The target is a DUF1190 domain-containing protein from Alphaproteobacteria, possibly just one domain of it. The site is mostly helical, with acidic and basic patches beside an exposed tyrosine, and the binder is an antibody Fv.

Target sequence: MRKRAAISVFLVLLSGSAGAQSLRDLRARDAEERALSREAAYTSKICGRAIDASIDWRSAEQWPEKESLAEACDGALGAVETVCRAGRTNIVSSFVCAGDGAGPSLSGTTLRYGASPGRNGYAATLATIGGRD

Starting design: VH: QVQLVQSGAEVKKPGASVKVSCKASGYIPAEDVINWMRQAPGQGLEWMGWIYLIDSKTKYADKFQGRVTFTLDTSISTAYMELSRLRSDDTAVYYCARSWSYRDPLDYWGQGTLVTVSS VL: DVVMTQSPLSLPVTLGQPASISCRSSQSLVSSKQDTLLHWYLQKPGQSPQLLIYKVSNRFSGVPDRFSGSGSGTDFTLKISRVEAEDVGVYYCMQSLKIPLTFGQGTKLEIK

The predicted pose of the binder on its target:
């Protein structure tokens, strides 16, 4: 056990761990970006306008590994869809899904949603963008 | 307008496999989803799963997990459902249907494909 | 699984009279996007199902305005204000919130 743990630490925790972790991180991030992209494509269809979506990975360094950050942003995109269905399709053109718990903020047409695990962003995001015309 | 045209009726023996095709005529946006359902004779509708067109992401109902596979051939605008290890209670009409997302309604349906499984 | 329960299962109706079909879900159908994911289909004799109403109350394109949907949470109703001969068939509610997607048992509408 100690020899296997030391070999694993030697192979993973020294130089090798940085390389192996980077590859796993890239695949996990790709899966999350694909999930967000599918959801944003749906929102774009509702809005009749392209909405560019991205994940702020620096804000997500402490995000739980077993929870999807992209899914945590679904409620915020739902609020964008609600505003678009009401005919206000020019409020948001860019969406940033973040993992820092900061909640929604709108700067120009860029909506940033700082998700918290277990929280739904719909109501807060609707309050942020729903009064703007 | 989208039309979904399915392959013809099939008769199979228990233990065999069947592959049903669903060809789209007209444009289907890449973000759309193809769903598969079945309906046993005189029975209601049962959802089997879906496949996203953009990346082939699939979900299968647990009941069919391990026996069903959904695939795409985008070059001919065709989705496929393959069901293996057929049993007599797999006798049903199989339907494909389009939705805008995995949560949206099934707005365009294929005409159905009768699969009969008998000794 | 979300259980969808329809009533009645058989609905004989006189032409020109109203009809009402109830659907109840075993749990709330409200999504994280605050949509209620309950839909209605009609399967006419010998045909594939066709979408009538989506997200509780939205009529699909080409559906006559004599069809309407209502409800919230777990209790939903499809109404036909004046039944016509072409309305004969089996009506299904369906939920799209949880995997697996599930249908009600069906309500067979007949002209008496």

All structures and outcomes here come from computation, and none was measured experimentally. Numbering is sequential along each chain, with no antibody scheme applied. Binder residues are labelled heavy or light, and the rest belong to the target.

The first variant is heavy W100L + light N58E + light I99G. Heavy W100, in CDR-H3, lies against Y42, K45 and I46, while neither light residue has a lasting contact with the target. Predicted affinity is lower than for the starting design, and the model cannot place the variant reliably. Leucine may cover that surface less well, though the light substitutions could also disturb their loops.

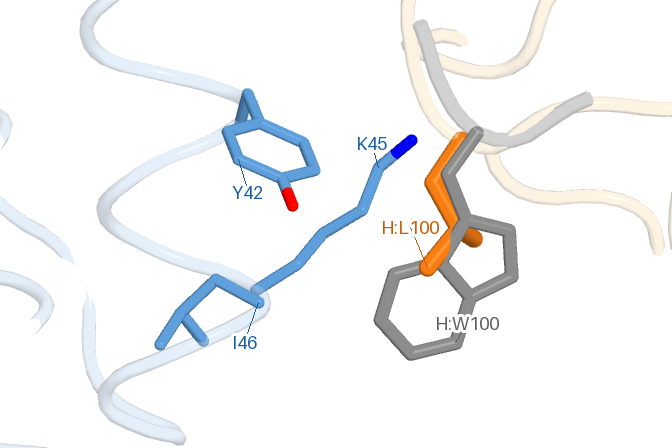
Heavy W100L beside Y42, K45 and I46, with the old side chain in gray, the new one in orange and target residues in blue. Here and below, any dashes link polar atoms that lie close in one sampled model; the description keeps to bonds found in a majority of the models.

Heavy W100M + light D35P replaces the same tryptophan, along with a CDR-L1 aspartate that makes no consistent contact. The result is a large predicted loss, with no dependable binding geometry. Methionine may be a poor replacement, or proline may distort the loop that presents light K33 to the target.

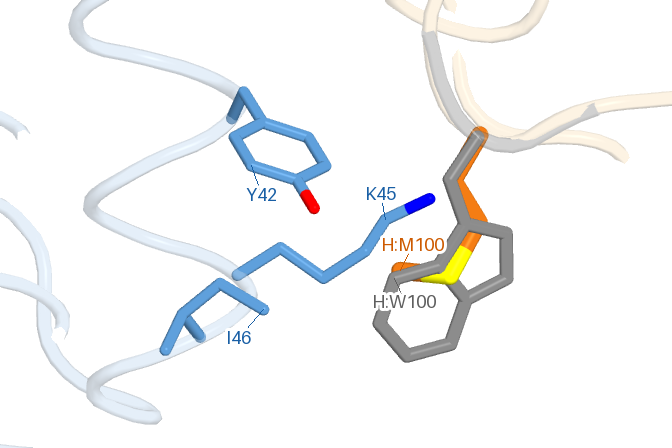
Heavy W100M near Y42, K45 and I46, with the variant overlaid on the earlier design's pose.

In heavy E31D + heavy R103S + light S32Y, all the original residues make polar contacts. Heavy E31 forms a salt bridge with K45, heavy R103 forms one with E39, and the backbone of light S32 hydrogen-bonds to N120. The modelled interaction gets much weaker, and the new contacts are uncertain. A shorter acid, a missing positive charge and a bulky ring could each contribute.

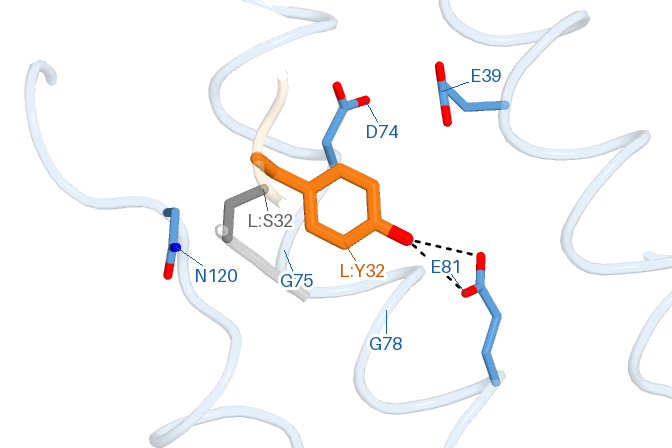
Light S32Y with D74, G75, G78 and N120 among the surrounding target residues.

Light S32K + light K33F changes that serine next to N120 and its neighbor, a lysine that lies along D74 and G78 and pairs with E39 and E81. This is expected to hurt badly. No clear docking emerges, but a likely cause is that phenylalanine offers those carboxylates no countercharge.

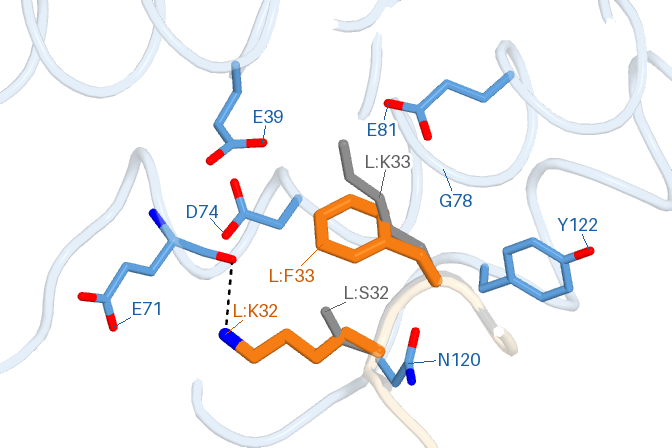
Light S32K + light K33F shown with E39, D74, G78, E81 and N120.

Next comes heavy W100L + heavy D104Y + light Q34G. The tryptophan and aspartate both rest against Y42, the aspartate also hydrogen-bonds to it, and the glutamine touches Y122. Predicted affinity is far lower, and the complex is poorly defined. Disturbing both of these partners of Y42 may be costly, and glycine could also loosen CDR-L1.

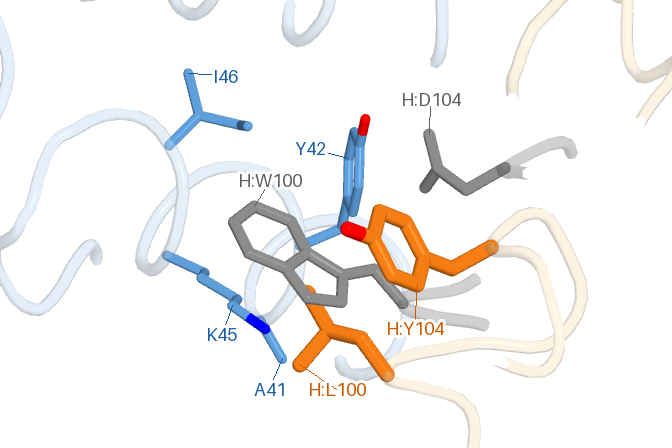
Heavy W100L + heavy D104Y beside A41, Y42, K45 and I46.

Heavy S101R + light D35S replaces a small residue sitting against Y42 and an aspartate with no regular target partner. The modelled interaction gets weaker. Without a trustworthy structure the reason is a guess, but arginine may be too large for the space beside Y42.

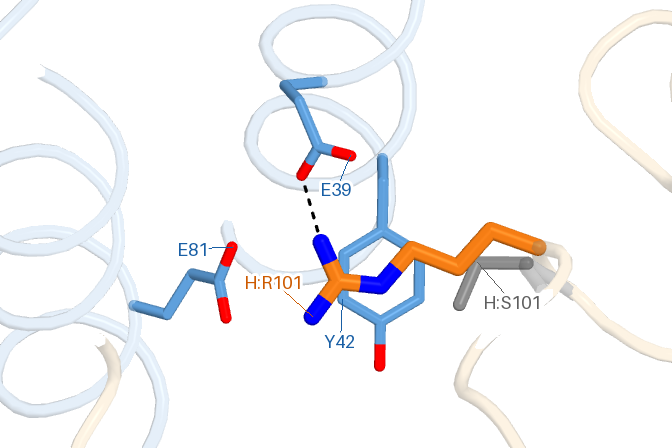
Heavy S101R with E39, Y42 and E81.

Heavy Y52S + heavy R103L alters the CDR-H2 ring that leans on R38 and the arginine paired with E39. The predicted loss is large, and the antibody finds no convincing placement. Serine probably gives up the packing against R38, and leucine cannot form a salt bridge, though their shares of the loss cannot be separated.

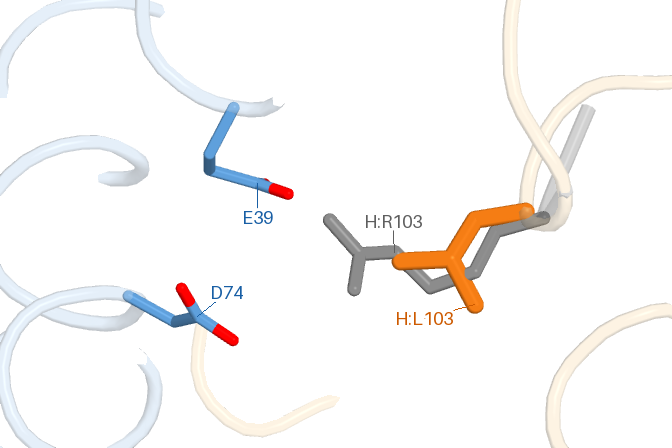
Heavy R103L near E39 and D74, with the variant superimposed on the earlier design's pose.

Heavy W100P + light V30L + light S32K returns to the tryptophan on Y42, K45 and I46 and the serine at N120, and includes a valine with no persistent contact. Predicted affinity is about the same, so the starting design remains the best design so far. The proline only grazes Y42 and K45, and the leucine gains no partner. Light K32 keeps the backbone bond to N120, lies against D74 and N120, and hydrogen-bonds to the backbone of E71. These additions may offset lost packing, or the tryptophan may matter less than its size suggests. Since light S32K is tolerated here, light K33F looks the likelier culprit in their earlier pairing.

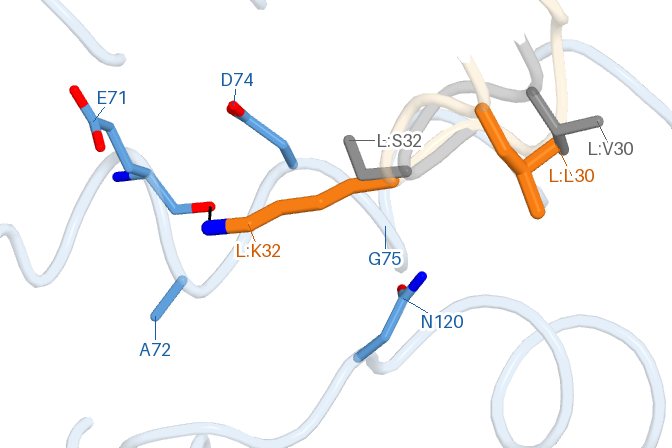
Light V30L + light S32K shown with E71, D74, G75 and N120.

Light K33I + light K55A replaces two lysines in different settings: the first pairs with E39 and E81, while the second sits near the similarly charged R85. The modelled interaction gets far weaker, with no reliable arrangement to inspect. Any relief of repulsion near R85 is presumably outweighed by removing the positive charge from the acidic patch.

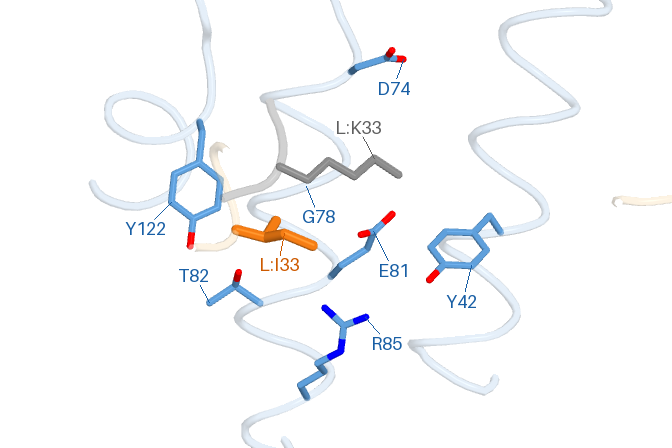
Light K33I amid Y42, D74, G78, E81, R85 and Y122.

Light S32L + light Q34V changes the residues flanking light K33, which touch N120 and Y122 respectively. There is essentially no predicted change, and neither substitution is kept. Leucine retains the backbone bond and adds packing against D74 and N120, while valine still meets Y122. A main-chain bond can survive a side-chain swap, which may explain the tolerance, but the added packing brings no evident net benefit.

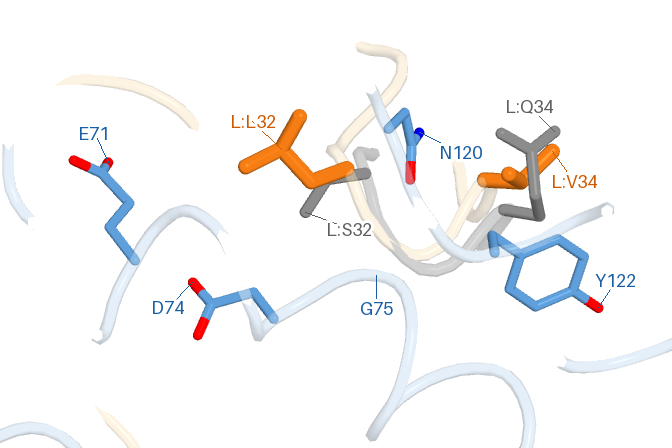
Light S32L + light Q34V beside D74, N120 and Y122.

Heavy Y52W + heavy Y102R replaces one tyrosine resting on R38 and another that only brushes E39 and D74. Predicted affinity is higher, and this becomes the best design so far, with both substitutions carried forward. Heavy W52 still lies against R38, and heavy R102 forms salt bridges with E39 and D74. The new charge pairing is the more obvious explanation, although the larger ring may also suit the flat guanidinium group of R38.

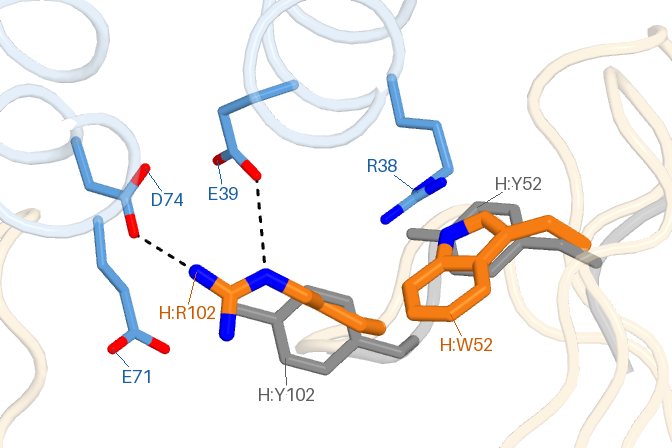
Heavy Y52W + heavy Y102R with R38, E39, E71 and D74.

On that background, heavy D55E + heavy K57R + heavy R102K preserves every charge. Heavy D55 and heavy K57 both touch R38, the aspartate through a salt bridge, and heavy R102 pairs with E39 and D74. The combination is expected to hurt a great deal, and its binding mode is unresolved. Reach and shape apparently matter too: glutamate is longer than aspartate, and lysine has a narrower hydrogen-bonding tip than arginine.

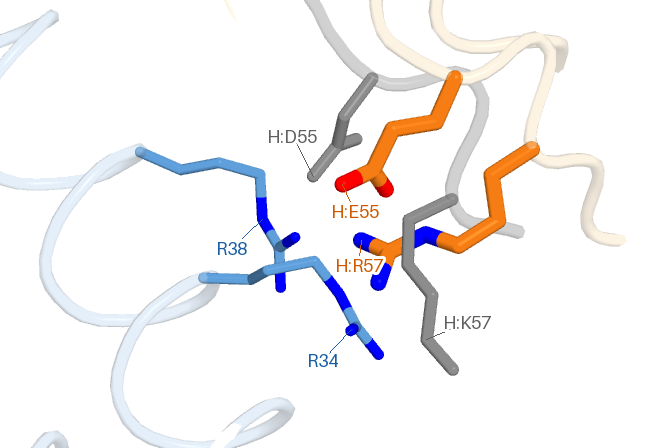
Heavy D55E + heavy K57R next to R34 and R38.

Heavy E31A + heavy W52Q + heavy D55G changes the glutamate now lying against A41 and K45, plus the ring and acid that meet R38. Predicted affinity is much lower. The model settles on no clear complex, but losing both aromatic packing and charge pairing at R38 is a plausible cause.

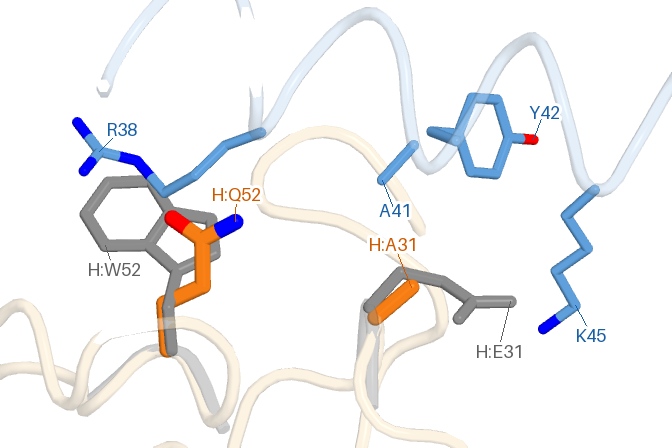
Heavy E31A + heavy W52Q near R38, A41, Y42 and K45, with the variant overlaid on the earlier design's pose.

Heavy R102S + light S32Y replaces the arginine bridging E39 and D74 and the serine bonded to N120. A large predicted loss follows, leaving the contacts uncertain. That fits a role for the arginine's salt bridges. However, both variants containing light S32Y fare badly, so crowding by the tyrosine may contribute.

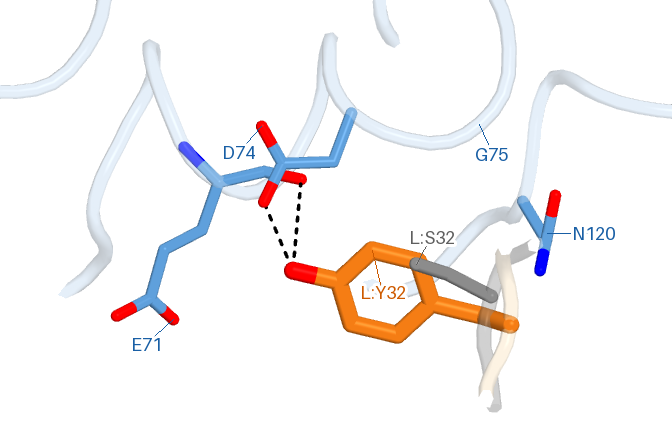
Light S32Y beside E71, D74, G75 and N120.

Heavy E31V + heavy K57E + heavy W100E touches every heavy CDR. In the best design so far, the glutamate contacts A41 and K45, the lysine lies along R38, and the tryptophan covers Y42 and K45. The modelled interaction gets much stronger, and all three substitutions are carried forward. Heavy V31 keeps the packing against A41 and K45. Heavy E57 stays against R38 and gains a salt bridge with R34, while heavy E100 forms one with K45.

The likely theme is charge complementarity, since an acid replaces a lysine beside the target's arginines and another acid meets its lysine. No substitution is tested alone, so none can take the credit. Together with the proline variant, this also suggests that the earlier losses involving heavy position 100 do not reflect a strict need for tryptophan.

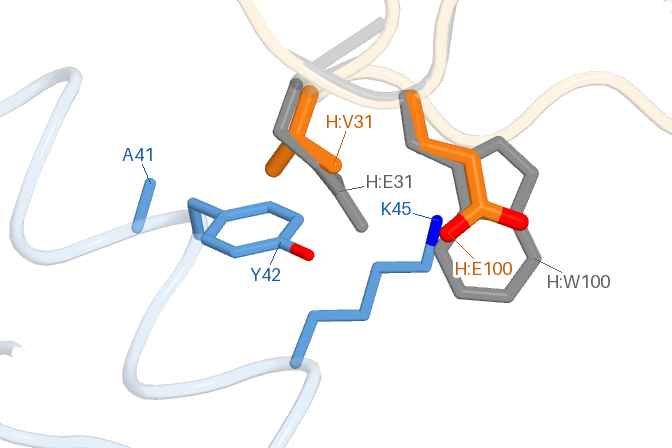
Heavy E31V + heavy W100E with A41, Y42 and K45.

Heavy P29S + light V30L changes a CDR-H1 proline that hardly reaches K45 and a valine with no stable target contact. This gives a predicted gain, and both substitutions are kept. Heavy S29 now rests against K45, while light L30 still has no regular partner. Elsewhere, heavy V31 picks up Y42, and heavy R103 loses its packing against D74 but is salt-bridged to it in the resulting model. Removing the proline may let CDR-H1 settle against the helix, though an indirect effect of the leucine cannot be excluded.

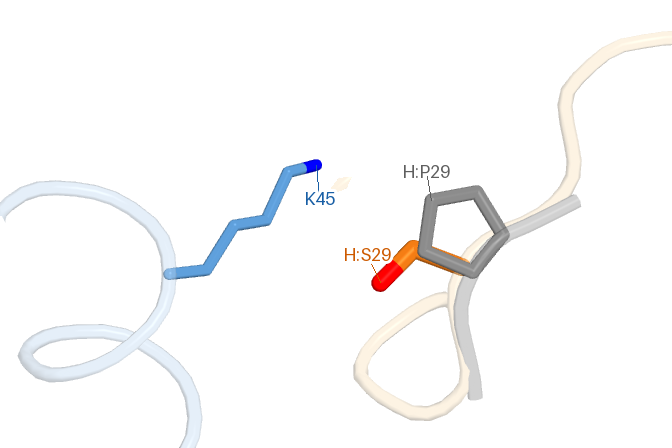
Heavy P29S next to K45.

That variant is the best overall, with a well-defined modelled interface and far higher predicted affinity than the start. It carries heavy P29S + E31V + Y52W + K57E + W100E + Y102R, together with light V30L.

Final design: VH: QVQLVQSGAEVKKPGASVKVSCKASGYISAVDVINWMRQAPGQGLEWMGWIWLIDSETKYADKFQGRVTFTLDTSISTAYMELSRLRSDDTAVYYCARSESRRDPLDYWGQGTLVTVSS VL: DVVMTQSPLSLPVTLGQPASISCRSSQSLLSSKQDTLLHWYLQKPGQSPQLLIYKVSNRFSGVPDRFSGSGSGTDFTLKISRVEAEDVGVYYCMQSLKIPLTFGQGTKLEIK

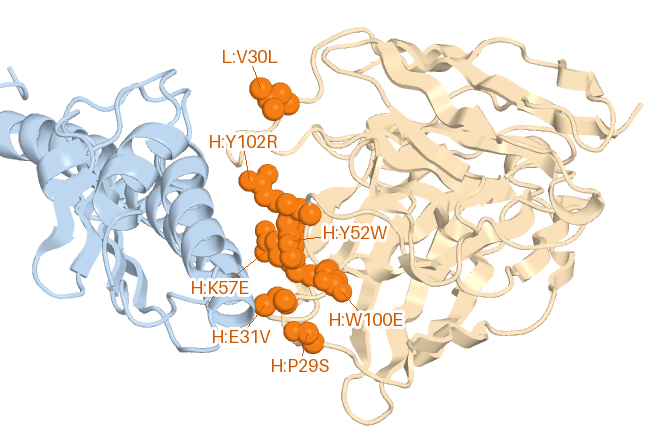
The whole final complex, with the target in pale blue, the binder in pale orange and side chains that differ from the start as orange spheres.

For this target, the predictions favor matching each charged patch with its opposite. The acidic patch of E39, D74 and E81 is best served by arginines at heavy 102 and 103 and lysine at light 33. The basic stretch at R34 and R38 favors aspartate at heavy 55 and glutamate at heavy 57, with an aromatic ring at heavy 52 and isoleucine at heavy 54 lying against R38.

Around A41, Y42 and K45, the favored side chains are compact: heavy S29, heavy V31 and heavy S101, with heavy D104 hydrogen-bonding to Y42. Glutamate is accepted at heavy 100, but its salt bridge to K45 is not among the final model's contacts, so its role is less certain. Light 32 supplies a backbone bond to N120 with serine, lysine or leucine, and light 34 meets Y122 with either glutamine or valine.

The predictions argue against hydrophobic replacements for light K33, removing the CDR-H3 arginines, and stripping away the partners of R38. They also suggest caution with tyrosine at light 32, bulky residues at heavy 101 or 104, and swaps assumed safe because they preserve charge. Every variant combines substitutions, so these patterns are better supported than the verdict on any single residue.